# Minibinder changes against a Streptococcus integrase SAM-like N-terminal domain-containing protein

Target sequence: MTVRKTKSGKWTVDVSNGFHPITQKRIRIIRKGLKSKKEALELEQHIRVVELKEKQFDLVVTTDMLFDLLEEDDLKNGRKISYTSTQRNNYERHIKPYFKNTNLNKLTYDHIFEFREYLKTKTKKQNEKRL

Starting binder: MTERAKRMAKQRRRMRRRIRERFPGLSDDQVRFALKLMVGTRAIVRLVLAGRSDEEIDREVQLINDLVDMVMSE

This is the structural model for those sequences.
């Protein structure tokens, strides 16, 4: 029930819009203590049009976004460009090909374990070509 | 605790704040997961390329996966 009257005679607006596909956090806004049904219905409309869209806009997180932020932090805190270039190269060569700029909500327990095996297989194959 | 541990803790607090600022809808557990994912995958790459032991690499894998369970339960 999105709009309901409580025991105190006040009205509550409880708007749910499922779960964020990345964070799995429920997209939900609750407002309590409204004095009339009309006020609650007007607030419901405002929440659906304005506030839910703002919450959804801020919840998308991908592996590229996170790496870029970590790189920014390294540079701002005195890491040399040679260090950050090595980290960028490692990301582009080893991390991104596996994770493919995925959304965080698609990561499972097995994906991290398989990433380890992916790296070990890839590194062994590269060493064999050099020998 | 060592000076290196103090610097790492300061870096983690700073990074959690920056992630929260950039992605303001994330929960605290989601922020910790996001940070650990990137720091942890960097560490896994370094350990594998250096030929370090499976036990060291598995520790980093498990640290990330502990936070996956916390995020998925919310």
């Amino acid at each position: 029930m999105t709009v309901r009257k409580t025991k105190s005679g006040k009205w509550t607006v409880d708007v749910s819009n499922g779960f964020h596909p990345i964070t799995q956090k429920r997209i939900r806004i609750i407002r309590k203590g409204l004095k009339s049904k009309k006020e609650a219905l007007e607030l419901e409309q405002h929440i659906r049009v304005v506030e839910l869209k703002e919450k959804q806009f801020d919840l998308v997180v991908t592996t590229d976004m996170l790496f870029d932020l970590l790189e920014e932090d390294d540079l701002k805190n005195g890491r040399k460009i040679s260090y950050t270039s090595t980290q960028r190269n490692n990301y582009e060569r080893h991390i991104k090909p596996y994770f493919k700029n995925t959304n965080l909500n698609k990561l499972t327990y097995d994906h991290i374990f398989e990433f380890r095996e992916y790296l070990k297989t890839k590194t062994k194959k590269q060493n064999e070509k050099r020998l | 605790m060592t000076e290196r541990a103090k610097r790492m803790a300061k870096q983690r607090r700073r990074m959690r704040r920056r992630i929260r600022e950039r992605f303001p809808g994330l929960s605290d557990d989601q922020v910790r997961f996001a940070l650990k994912l990137m720091v942890g995958t960097r560490a896994i790459v370094r350990l594998v390329l250096a030929g370090r032991s499976d036990e060291e690499i598995d520790r980093e894998v498990q640290l990330i996966n502990d936070l996956v369970d916390m995020v998925m339960s919310e």

All structures and binding changes here are computational predictions, unconfirmed by measurement.

## Trial 1: P24L, A34E and D54N

The P24L, A34E and D54N variant looks like a far worse binder in prediction than the template, the best design so far, here the starting sequence. It cannot be placed reliably on the target. A34E puts a charge where helix 2 met the target's hydrophobic L66, a plausible cost. D54N also removes a charge that paired with target K120, while loop residue P24 had no stable partner.

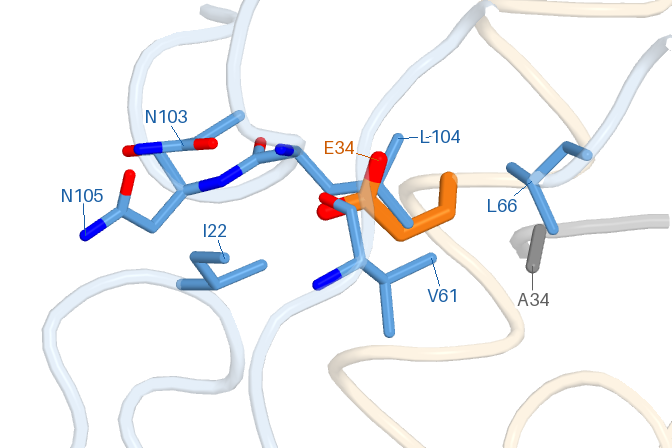
A34E laid onto the earlier pose near target L66 and L104, with the old side chain gray, the new one orange and target residues blue. In every panel, a dashed line is a polar contact in that particular model; the discussion ignores those that don't recur across predictions.

## Trial 2: Q30E, L37N and L49N

Predicted binding after Q30E, L37N and L49N, all in helix 2, is worse than the template's. N37 gives up target L107 for L66, L104 and a hydrogen bond to T63. N49 trades target H94 for a hydrogen bond to N90, and E30 reaches target F57 as the binder shifts. The polar bonds may not repay the lost leucine packing.

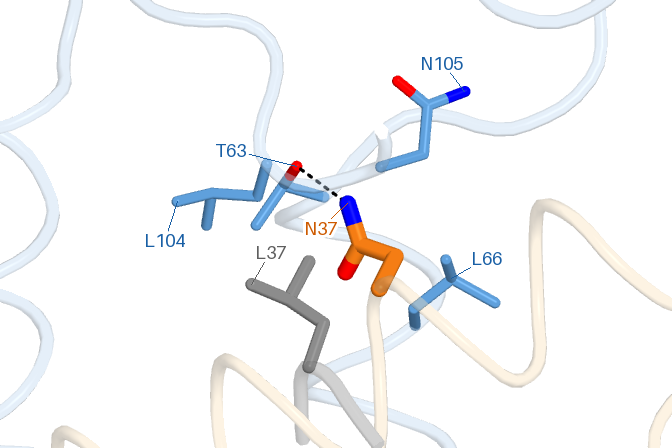
L37N near target T63, L66 and L104, with the old binder laid onto the new pose.

## Trial 3: L26R, V45I and D58L

The modelled interaction with L26R, V45I and D58L loses much of the template's strength, and no dependable pose emerges. In the template, loop residue L26 touches target V61, V45 nestles against target N90, H94 and I95, and D58 pairs with target R116. Added charge, added bulk or the missing salt bridge could each be responsible.

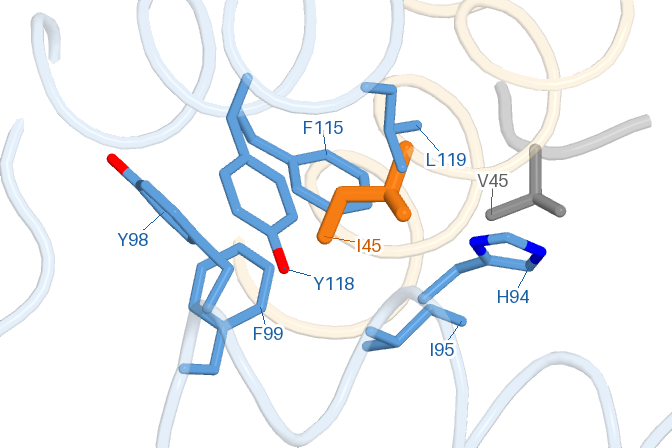
V45I laid onto the earlier pose near target H94, I95 and F115.

## Trial 4: M15L, R42K and D54N

The predicted affinity with M15L, R42K and D54N comes out even with the template's. L15 in helix 1 keeps target L70 and D73 but loses L69. K42 hydrogen-bonds to target Q87 without arginine's salt bridge to D74. N54 replaces its salt bridge with hydrogen bonds to target R116 and K120, which may compensate.

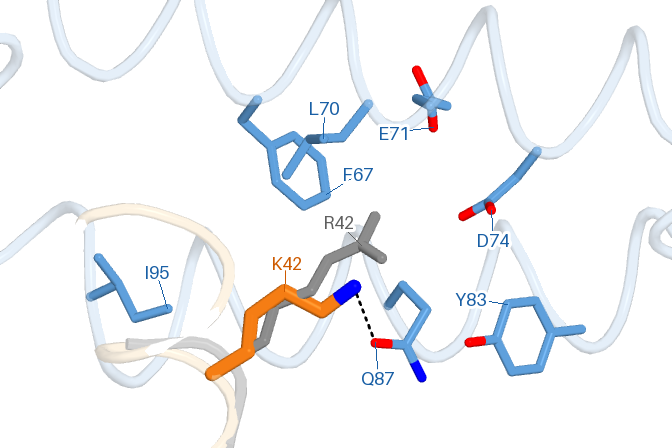
R42K near target L70, D74 and Q87.

## Trial 5: Q11R, F33L and L37F

The Q11R, F33L and L37F variant looks like a better binder in the model and becomes the template. Where L37 touched only target L107, F37 also reaches T63, F67, F99 and I112, so its ring seems to fill a largely hydrophobic pocket. R11 in helix 1 turns a glancing contact into a salt bridge with target D74, while L33 keeps target L104 but loses L107. No change can be credited alone.

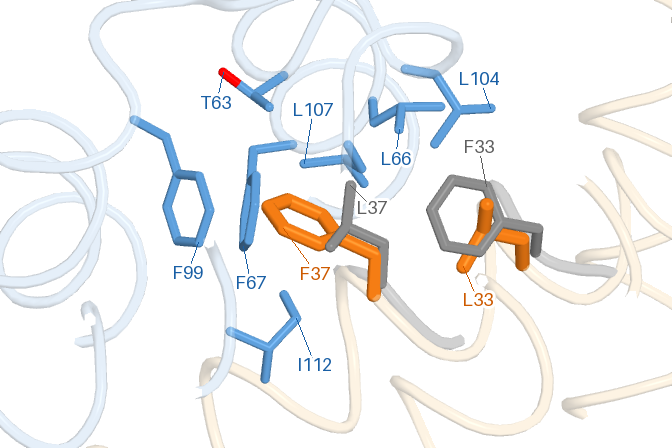
L37F and F33L among target F67, F99, L104, L107 and I112.

## Trial 6: R14P, V45T and V68Q

Computed binding after R14P, V45T and V68Q is on par with that of the template, which stays. P14 loses the salt bridge to target D73, and proline tends to disrupt helices. T45 stays against target H94 and L119 but trades I95 for N90, and Q68 in helix 3 leaves target L107 and T108. The binder shifts, and the contacts do not explain the tolerance.

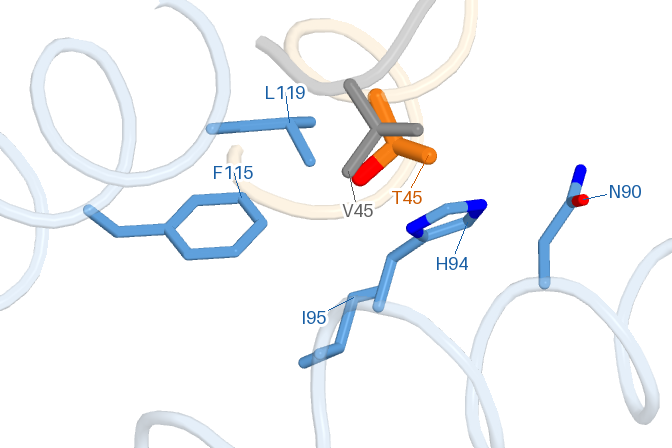
V45T near target N90, H94, I95 and L119.

## Trial 7: R18M, L26F and D69N

The interaction with R18M, L26F and D69N is predicted to lose strength against the template. M18 in helix 1 still touches target L69 and D73 but cannot form arginine's salt bridge to D73. N69 loses the hydrogen bond to target Y109, and F26 exchanges target L59 for F57. The missing polar links are plausible causes.

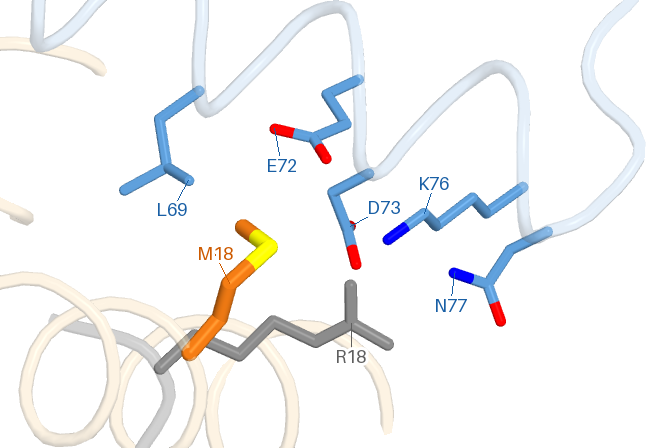
R18M near target L69, D73 and K76.

## Trial 8: L33F

The predicted affinity of the L33F variant comes out ahead, making it the template. This restores the starting residue while keeping R11 and F37. Leucine reached only target L104, whereas the ring also covers L107, T108, Y109 and I112. That broader packing apparently outweighs losses elsewhere, including the salt bridge from binder R11 to target D74.

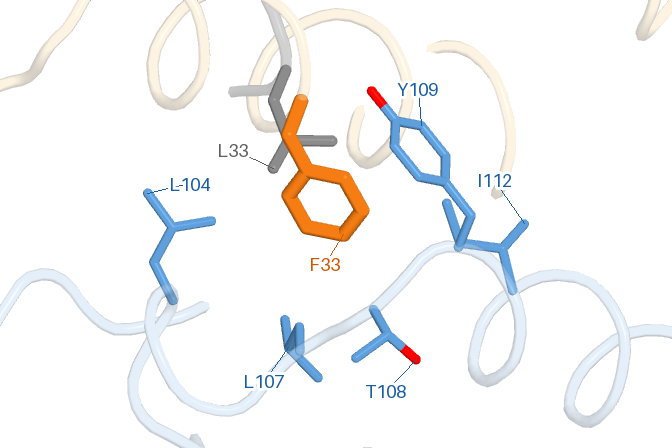
L33F against target L104, L107, T108, Y109 and I112.

## Trial 9: V48F, L49Y and D54E

The V48F, L49Y and D54E variant looks like a much worse binder in prediction. F48 adds target R116 to valine's contacts, and Y49 hydrogen-bonds to target H94 and reaches Q126. E54 keeps the salt bridge to target K120 but loses R116. The binder shifts and its F33 leaves target T108, so the rings at the end of helix 2 may disturb the wider fit.

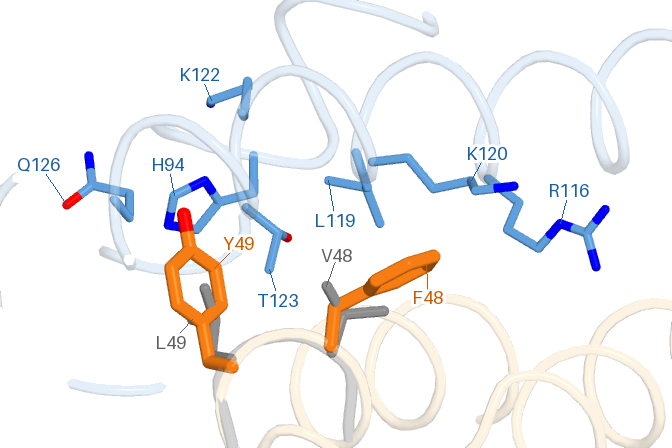
V48F and L49Y near target H94, R116, L119 and Q126.

## Trial 10: V48I

Predicted binding after V48I is on par with the template's, so valine stays. Isoleucine meets the same target residues, L119, K120 and T123. The site seems to accept an extra carbon without rewarding it.

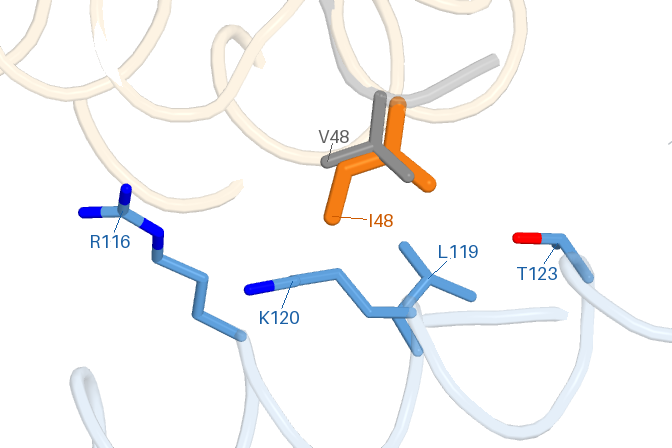
V48I beside target L119, K120 and T123.

## Trial 11: D54T

The modelled interaction with D54T loses a great deal of strength. Aspartate in helix 3 bridges target R116 and K120, whereas threonine only grazes K120. The binder shifts, and its F33 loses target T108 and Y109. Since neutral asparagine was tolerated in trial 4, the likely problem is losing hold of this basic pair rather than losing charge as such.

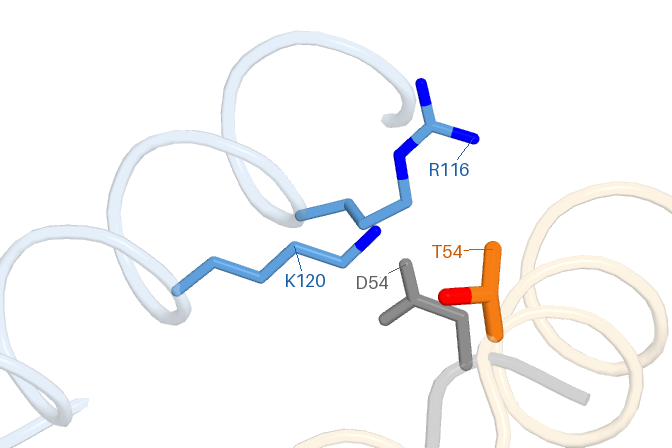
D54T beside target R116 and K120.

## Trial 12: R42M, I44F and D58E

The expected affinity with R42M, I44F and D58E comes out even, leaving the template unchanged. M42 loses the salt bridge to target D74 but finds hydrophobic partners in F67 and I95, while binder R11 takes over D74. F44 leaves target F115 for L119 and K120, and E58 loses its pairing with target R116. New packing may offset the lost charge pairs.

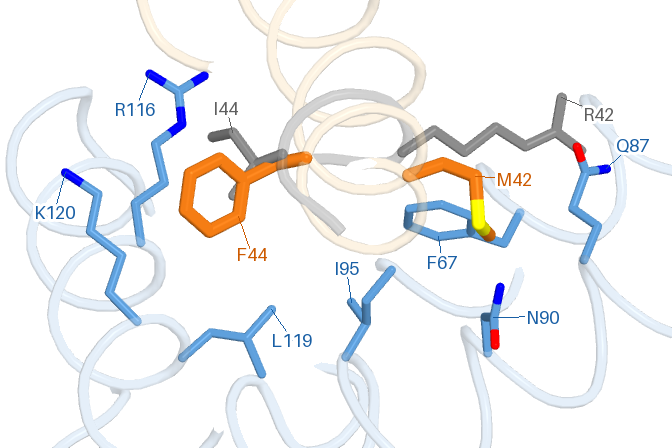
R42M and I44F near target F67, I95, R116 and L119.

## Trial 13: R11K, P24M and T41M

The R11K, P24M and T41M variant looks like neither a better nor a worse binder in the model, so it is not kept. M41 in helix 2 adds target F67 and I112 to threonine's I95, F99 and F115. K11 pairs with target D74, where arginine sat near the like-charged R79, and M24 loses target I22. More contacts do not guarantee a gain.

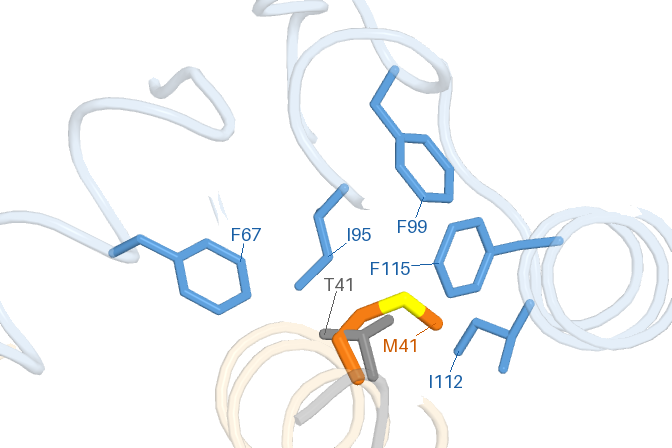
T41M among target F67, I95, F99, I112 and F115.

## Trial 14: R11Y, I44M and D54H

Computed binding after R11Y, I44M and D54H matches that of the template, which is retained. Y11 only brushes the target, and M44 adds target L119 to F115 and R116. H54 gives up its salt bridges but still rests against target K120, which binder D58 now pairs with. That substitute may cushion the loss.

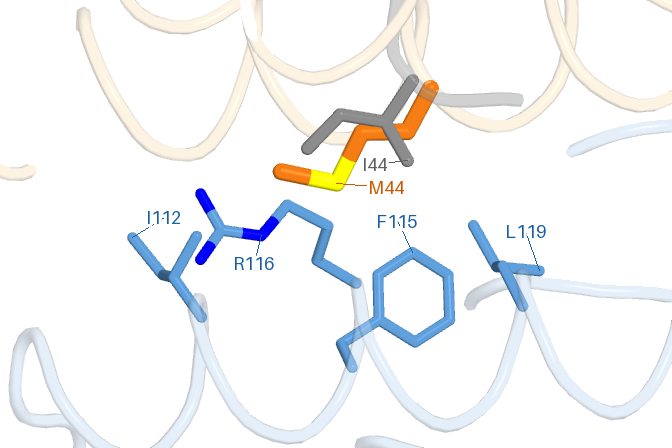
I44M near target F115, R116 and L119.

## Trial 15: R18Y

The interaction with R18Y is predicted to weaken sharply. Tyrosine still touches target L69 and D73 but loses K76 and the salt bridge to D73. Binder R11 gains salt bridges to target D73 and D74 without rescuing the result. Together with trial 7, this suggests that position 18 benefits from a positive charge.

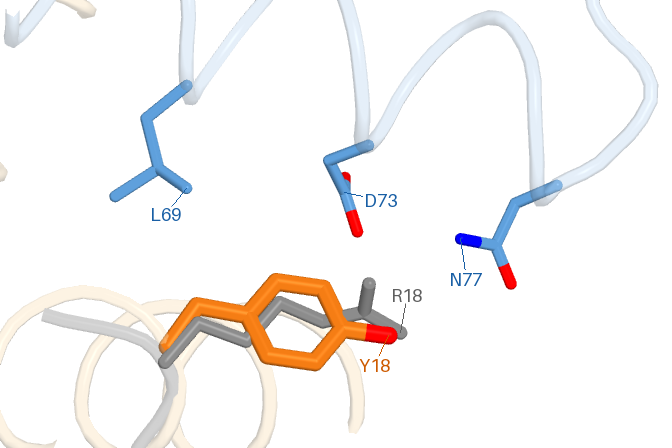
R18Y near target L69 and D73, with the old binder laid onto the new pose.

## Trial 16: L49H

The predicted affinity of the L49H variant comes out far behind. Both side chains lie against target H94, so the local contacts do not explain the drop. Elsewhere, binder L26 loses target L104 and binder F33 loses target T108. Asparagine and tyrosine here also appeared in weaker variants, hinting that this site prefers a nonpolar side chain.

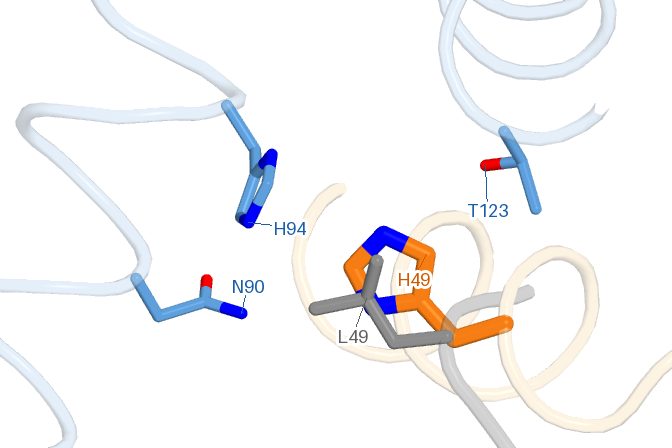
L49H beside target N90 and H94.

## Trial 17: K36T

The K36T variant looks like neither a better nor a worse binder in prediction, and lysine stays. Either residue at this helix 2 position touches target Y109, so neither length nor charge seems essential.

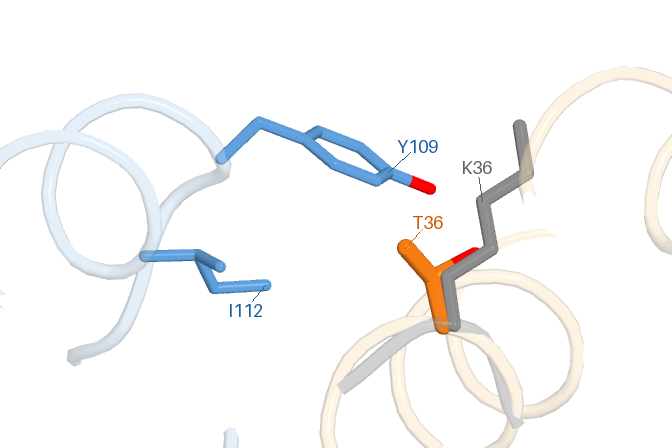
K36T near target Y109 and I112.

## Trial 18: R42K

Predicted binding after R42K is far worse than the template's. Lysine keeps the hydrogen bond to target Q87 but loses L70 and the D74 salt bridge, and binder R14 and M15 lose contacts too. Arginine's longer, broader side chain may span this site better. Yet R42K was tolerated in trial 4, with other changes on an earlier template, so its cost seems to depend on context.

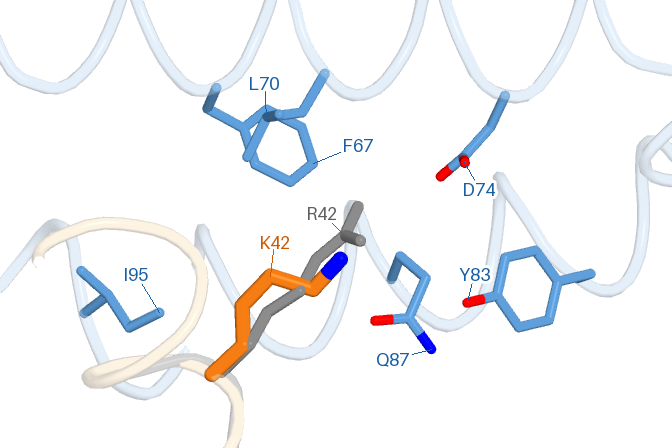
R42K near target L70, D74 and Q87.

## The final design

The best design is that of trial 8. It differs from the start by Q11R and L37F and is predicted to bind far better, with a confidently modelled interface.

Final binder: MTERAKRMAKRRRRMRRRIRERFPGLSDDQVRFALKFMVGTRAIVRLVLAGRSDEEIDREVQLINDLVDMVMSE

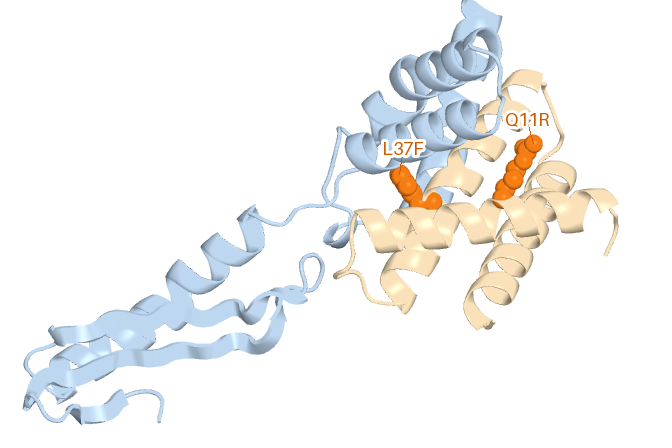
The final complex, with the target pale blue, the binder pale orange and the side chains that differ from the start as orange spheres.

## What this target wants from a binder

The predictions favor a hydrophobic center on binder helix 2. Phenylalanine at 33 covers target L104 and L107 through Y109, and phenylalanine at 37 sits among target F67, F99 and I112, though only the benefit at 33 was isolated. Binder A34, M38, T41, I44, V45 and V48 extend this surface, and leucine is preferred at 49, against target H94.

Around that center, the predictions favor complementary charges: arginine at 18 for target D73, arginine at 42 for target D74 and Q87, and aspartate at 54 for target R116 and K120. Some replacements at 42 and 54 are tolerated, but only in variants carrying other changes. Binder positions 11, 36, 41 and 44 look more permissive.

The clearest changes to avoid are R18Y, L49H, D54T and R42K on its own, each predicted to weaken binding greatly. A charge at 34, a polar residue at 37 and rings at 48 and 49 together are also suspect, though each was tried only alongside other changes.